# A nanobody against a GAF domain-containing protein from Comamonadaceae

The nanobody covers a surface of this Comamonadaceae GAF domain-containing protein made up of two helical stretches, parts of the strands and neighbouring loops. Aliphatic and aromatic side chains lie there among polar and charged ones.

The target sequence, possibly one domain of the full protein: MSAPQDDPLVAQAYGLLVATADHRGDAALDENVHKVLAVLRSRMKMDVVFVSRFENGQRIFKAVDAAPRTAGHVRPGHGDPLEESWCHRIVNGRLPQYIHDAAPLVESGEAPPSGKGIGTHLSVPVVLSDGQVFGTLCAFAFHVNEDVSLQDVWRLRAVADLIAKRIEPDKA

The starting nanobody: EVQLVESGGGLVQAGESLRLSCAASGSLEGILEMGWYRQPPGKQREGVAAILSDGSTLYAESVKGRFAISKANAKNTVYLQMNSLRPEDTAVYYCKVLTINRLYWGQGTQVTVSS

Structures and outcomes alike are computational, coming from prediction and not from an assay. Residues are numbered sequentially along each chain, without an antibody numbering scheme. Every substitution is in the binder, and each variant is made from, and compared with, the best design so far.

1. S56T in CDR2 and N101M in CDR3 together give far poorer predicted binding. In the starting design, binder Ser56 rests against target Leu150, and binder Asn101 forms a backbone-to-backbone hydrogen bond with target Val133. The variant cannot be placed on the target with confidence, so its contacts offer no explanation, and the pair does not show which substitution is responsible. The starting design stays.

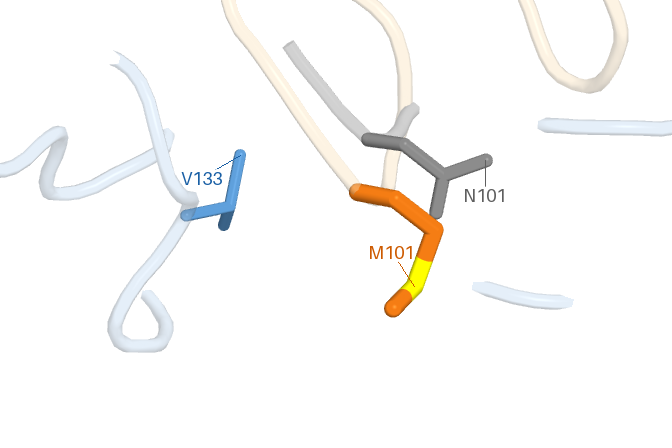
N101M beside target Val133, with the old side chain in gray, the new one in orange and the target in blue. Only one of the repeated predictions is pictured each time, with dashes for its possible hydrogen bonds; the text counts only contacts that most of the models share.

2. For I100G in CDR3, the predicted outcome is a gain of affinity. Binder Ile100 lies against Val91 and Asn92 in a target helix. Glycine gives up that packing and makes a main-chain hydrogen bond with the backbone of Val91. Binder Leu32 also reaches target Gln97, and binder Leu58 reaches target Val153. Removing a branched side chain probably lets the loop bend closer to the helix. I100G is carried forward.

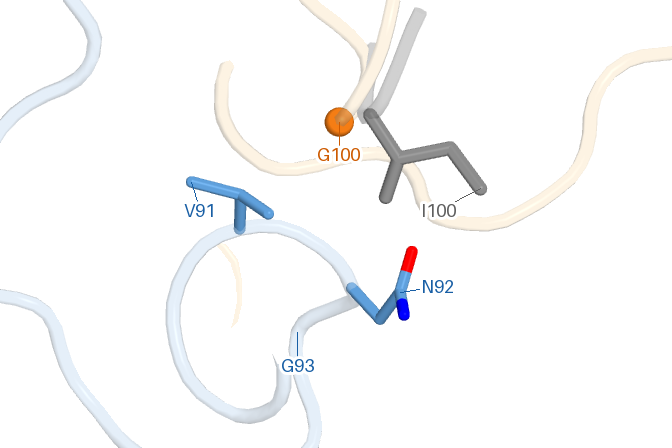
I100G with target Val91, Asn92 and Gly93.

3. Prediction places N101M, now on its own, about level with the best design so far. Methionine keeps the hydrogen bond with target Val133, as is reasonable for a bond that uses only main-chain atoms. This tolerance casts suspicion on S56T in the first variant, although the neighbouring binder position 100 has changed since then. Asn101 stays in the binder.

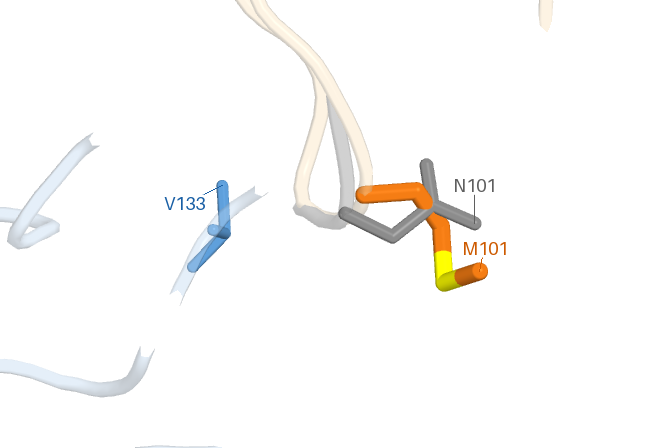
N101M with target Val133.

4. With L32A in CDR1, the result is improved predicted binding. Binder Leu32 touches target Val91, Gln97 and Pro125, whereas alanine retains only Val91. Next door, however, binder Glu33 gains a hydrogen bond to Gln97. The smaller side chain may make room for this polar pairing, which would explain how less packing can give a better interface. L32A joins I100G in the best design so far.

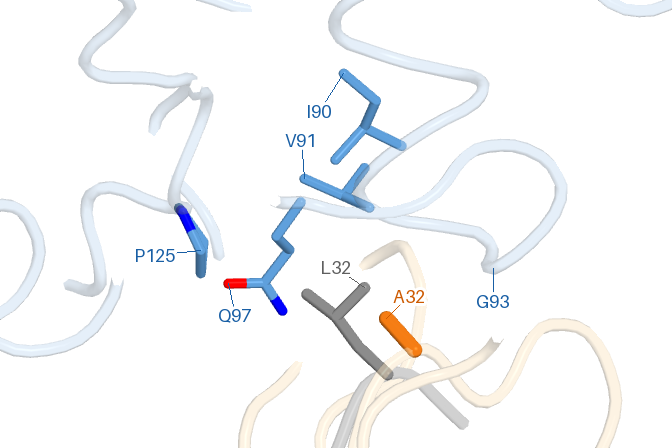
L32A among target Ile90, Val91, Gly93, Gln97 and Pro125.

5. For I31L in CDR1, computed affinity is essentially unchanged. Either isomer only grazes target Asn92 and Gly93, so the position of its branch probably matters little. Elsewhere, binder Leu52 meets target Gln97 and binder Arg102 gains a hydrogen bond to target Gln132, while binder Gly100 loses its bond with target Val91. These shifts bring no net advantage, and Ile31 is retained.

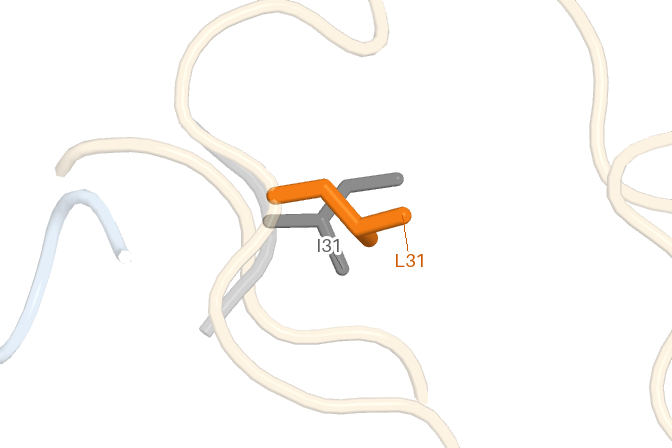
I31L, with no target residue near enough to be drawn.

6. Modelling puts L58H in CDR2 far below the best design so far. Binder Leu58 sits against a helical patch formed by target Leu150, Gln151, Val153 and Trp154. With histidine, no reliable arrangement of the complex emerges. A flat, polar imidazole is plausibly a poor replacement for an aliphatic group on this largely hydrophobic surface. The substitution is dropped.

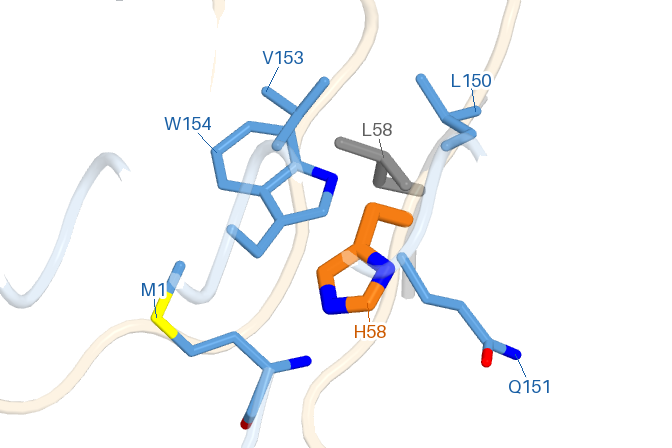
L58H with target Met1, Leu150, Gln151, Val153 and Trp154.

7. Combining L58I in CDR2 with N101M in CDR3 improves predicted binding. Binder Ile58 keeps target Leu150, Val153 and Trp154 but lets go of Gln151. Binder Met101 preserves the backbone bond with target Val133 and now also lies against target Phe54 and His88, rings that suit a flexible thioether. Binder Leu52 gains contact with target Gln97, and binder Gly100 loses its bond with target Val91. N101M alone is neutral, but L58I is not tested alone, so the gain may come from isoleucine or from the combination. Both are carried forward.

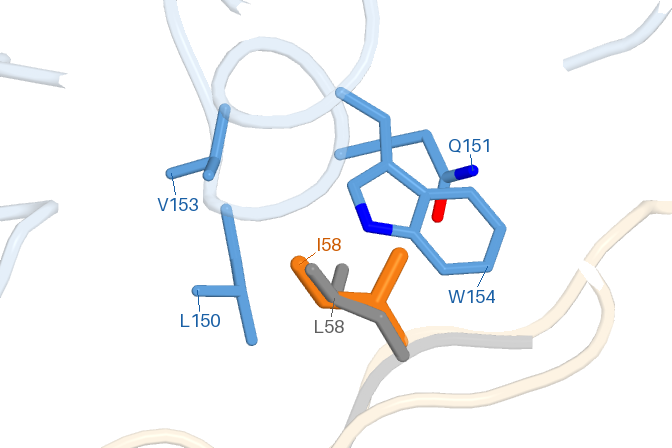
L58I against target Leu150, Gln151, Val153 and Trp154.

8. For R102D in CDR3, the expected outcome is a large loss of affinity. Binder Arg102 donates a hydrogen bond to the backbone of Asp130 in a target loop. Aspartate loses that bond and only skims target Gly131, Gln132 and Val133. Its short side chain cannot act as the donor, and its negative charge may be unwelcome near Asp130. New packing of binder Leu103 against target Gly131 does not compensate, and Arg102 stays.

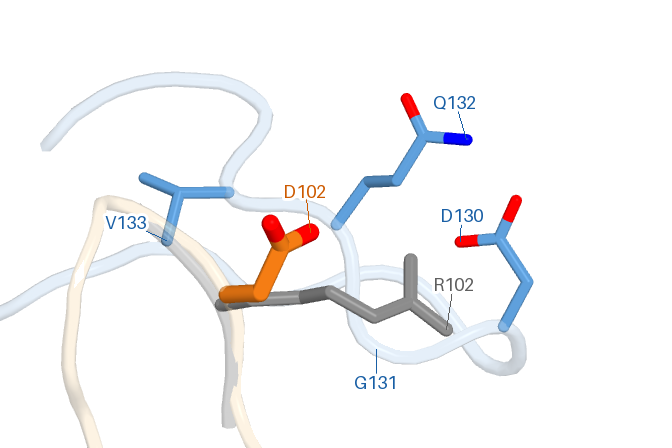
R102D beside target Asp130, Gly131, Gln132 and Val133.

9. A50M in CDR2 is computed to stand roughly level with the best design so far. Alanine and methionine both contact target Trp154, and binder Met101 picks up target Asn92. The longer side chain at position 50 finds no additional partner, which suggests that the site has room for bulk without rewarding it. Ala50 is kept.

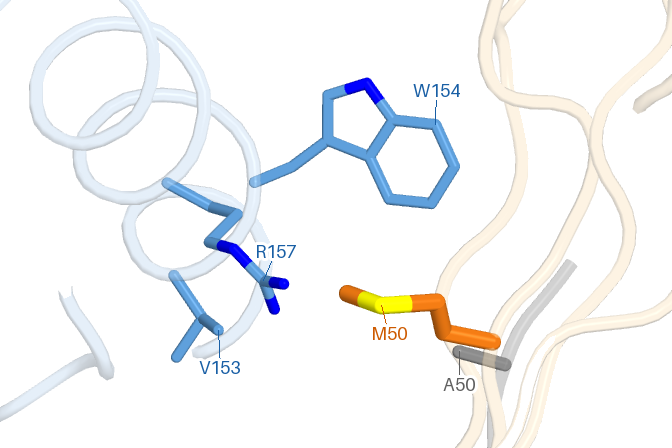
A50M with target Val153, Trp154 and Arg157.

10. The verdict on R102E in CDR3 is poorer predicted binding. Glutamate also forfeits the bond to the backbone of target Asp130 and makes only glancing contact along that loop, while binder Ala50 parts from target Trp154. The penalty is smaller than with aspartate, perhaps because a longer side chain can turn its charge away. Both results suggest that this loop favors a hydrogen-bond donor over an acid. Arginine again stays.

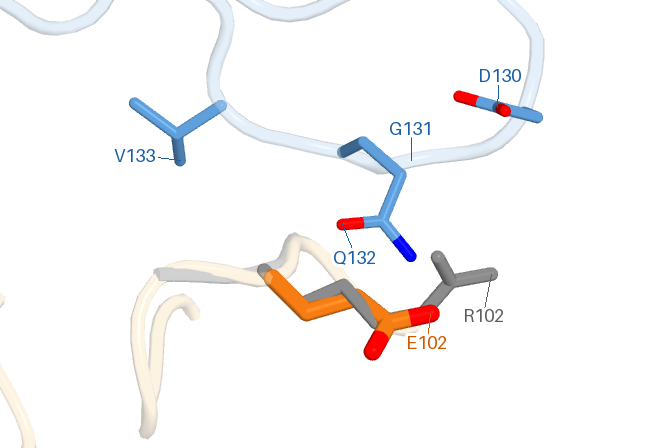
R102E beside target Asp130, Gly131, Gln132 and Val133.

11. For S53G with T57Y, both in CDR2, the prediction is a loss of affinity. Binder Ser53 rests on target Gly93, which glycine scarcely reaches. At binder position 57, tyrosine is as marginal to target Leu150 as threonine is, although binder Tyr37 gains contact with target Trp154. Lost packing or a looser loop could account for the result, but the two substitutions cannot be separated. Neither is kept.

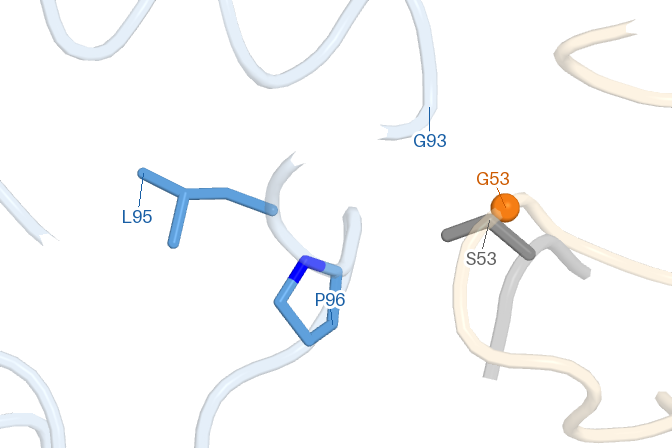
S53G near target Gly93, Leu95 and Pro96.

12. Prediction ranks E33F in CDR1 below the best design so far. Binder Glu33 forms a salt bridge with target Arg157 and a hydrogen bond to target Gln97. Phenylalanine can make neither, and its ring merely brushes target Gln97 and Trp154. There are offsets: the backbone of binder Ala32 bonds to Gln97, binder Leu103 and Trp105 settle against target Gly131, and binder Lys96 no longer sits near the like charge of Arg157. The carboxylate's interactions appear to outweigh them all, and Glu33 stays.

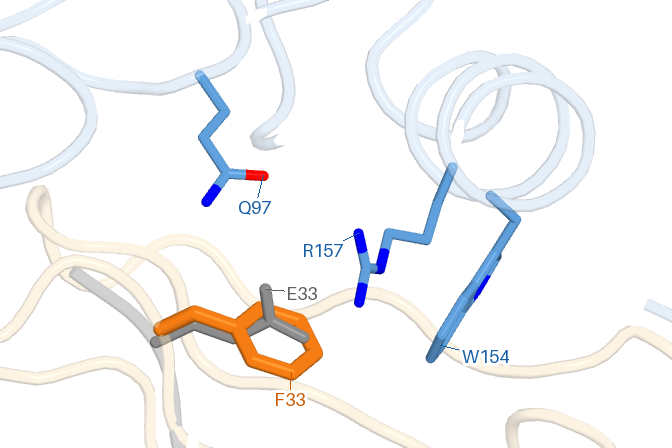
E33F with target Gln97, Trp154 and Arg157.

13. S53I in CDR2 with L103M in CDR3 yields poorer modelled binding. Binder Ile53 extends the serine's contact with target Gly93 to Leu95 and Pro96. Binder Met103, like leucine, lies against target Val127 and pairs its backbone with that of target Gly131. Binder Met101 gains target Asn92, while binder Ala50 loses target Trp154. These contacts do not clearly explain the decline or assign it to either substitution, and both are discarded.

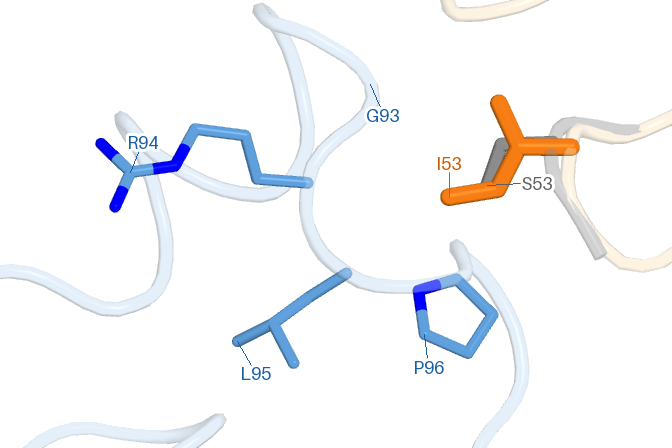
S53I with target Gly93, Arg94, Leu95 and Pro96.

14. For I58A in CDR2, the computed outcome is a steep loss of affinity. Alanine still touches target Leu150 and Trp154 but no longer reaches Val153, and binder Ser56 comes away from Leu150. A new contact between binder Tyr37 and target Trp154 does not make up for this. Taken with L58H, the result suggests that this patch needs both nonpolar character and enough volume to fill it. Ile58 stays.

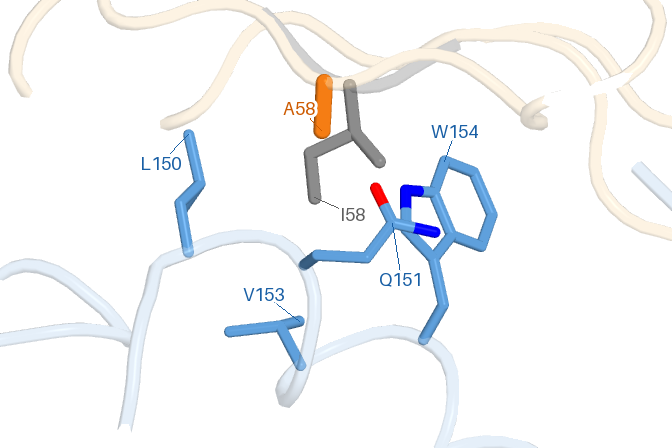
I58A against target Leu150, Gln151, Val153 and Trp154.

15. Modelling sets Y59P in CDR2 about even with the best design so far. Binder Tyr59 hydrogen-bonds to target Gln151 through its backbone, and proline preserves the bond, so the aromatic ring seems dispensable here. Target Trp154 gains packing from binder Tyr37 and a hydrogen bond with the backbone of binder Ile58, and binder Met101 meets target Asn92. The extra contacts bring no evident benefit, and Tyr59 is retained.

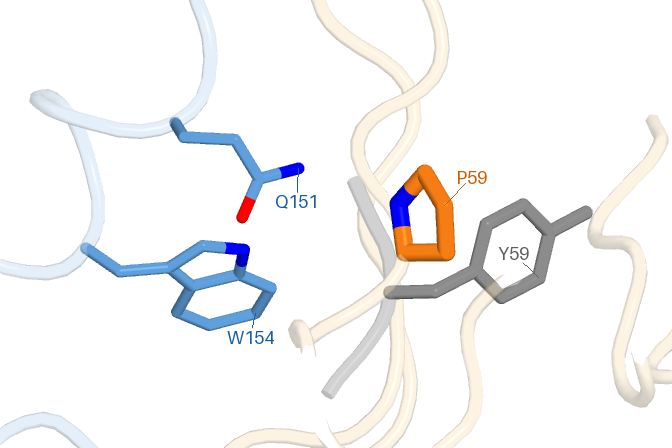
Y59P with target Gln151 and Trp154.

16. With G30M in CDR1, predicted binding is poorer. Binder Gly30 lies at the fringe of target Val91, Asn92 and Gly93. Methionine packs against Gly93, binder Glu61 reaches target Met1, and binder Met101 reaches target Asn92, but binder Ala32 loses target Val91. A side chain here may shift CDR1 out of a favorable shape. The substitution is not kept.

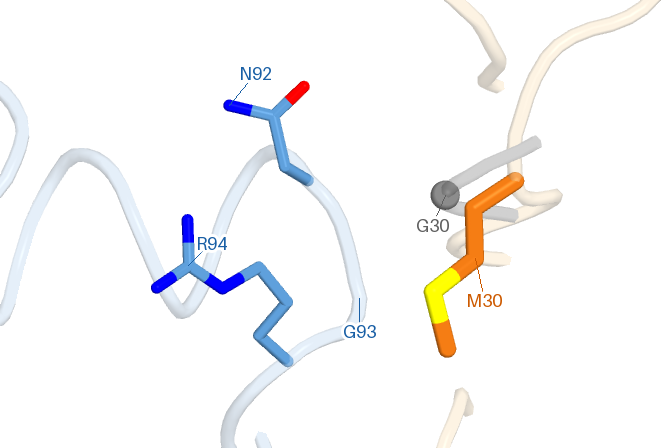
G30M near target Asn92, Gly93 and Arg94.

17. For G30S, at the same position, the expected outcome is a loss of affinity. Serine makes only faint contact with target Asn92 and Gly93, much as glycine does, so the contacts leave the loss unexplained. Because a small polar side chain and a long nonpolar one both fare worse, the loop may depend on a backbone conformation that glycine adopts most easily. Gly30 stays.

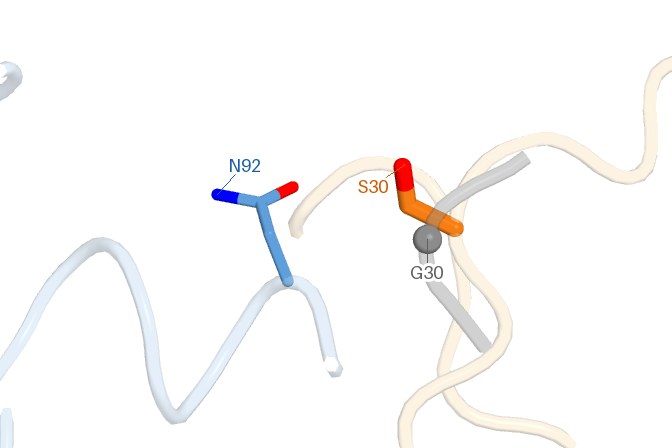
G30S near target Asn92.

18. Prediction places L103E in CDR3 far below the best design so far. Binder Leu103 covers Val127 on a target strand and shares a backbone hydrogen bond with target Gly131. The variant has no dependable modelled position on the target. A likely reason is the cost of stripping water from a carboxylate to set it against valine, a contact that the nonpolar methionine of variant 13 preserves. Leu103 is retained.

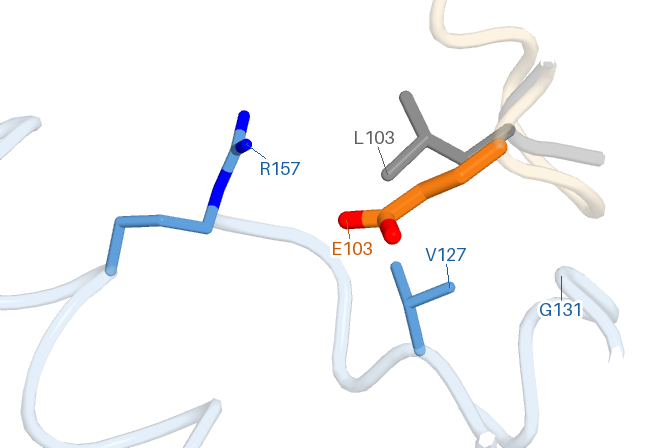
L103E laid onto the earlier design's pose, with target Val127, Gly131 and Arg157.

The best design overall is variant 7, which carries L32A, L58I, I100G and N101M. It is predicted to bind far better than the starting nanobody, and its interface is modelled with confidence.

Its sequence: EVQLVESGGGLVQAGESLRLSCAASGSLEGIAEMGWYRQPPGKQREGVAAILSDGSTIYAESVKGRFAISKANAKNTVYLQMNSLRPEDTAVYYCKVLTGMRLYWGQGTQVTVSS

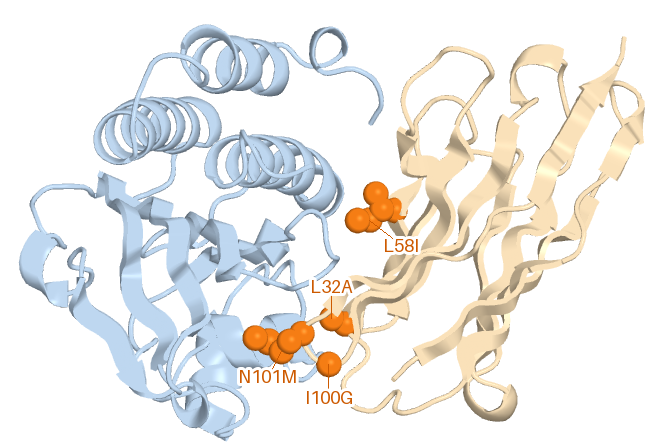
The whole final complex, with the target in pale blue, the binder in pale orange and the side chains that differ from the start as orange spheres.

Against this target, the predictions favor medium-sized aliphatic side chains at two sites: isoleucine or leucine at binder position 58, facing target Leu150, Val153 and Trp154, and leucine at binder position 103, facing target Val127. They also favor two polar anchors, binder Glu33 for target Arg157 and Gln97, and binder Arg102 for the backbone of target Asp130. CDR3 adds main-chain hydrogen bonds with target Gly131 and Val133. Small residues are preferred near target Val91, with glycine at binder positions 30 and 100 and alanine at 32. Binder Met101, against target Phe54 and His88, features in a predicted gain only alongside Ile58.

The predictions weigh most heavily against histidine or alanine at binder position 58, aspartate at 102 and glutamate at 103. They also disfavor glutamate at 102, phenylalanine at 33, and serine or methionine at 30. Binder Ser53 and Ser56 are prudently left alone, although that evidence comes only from paired substitutions. Added contact is not enough in itself: the favored design keeps its hydrophobic patches covered, its polar anchors paired and its loops free of excess bulk.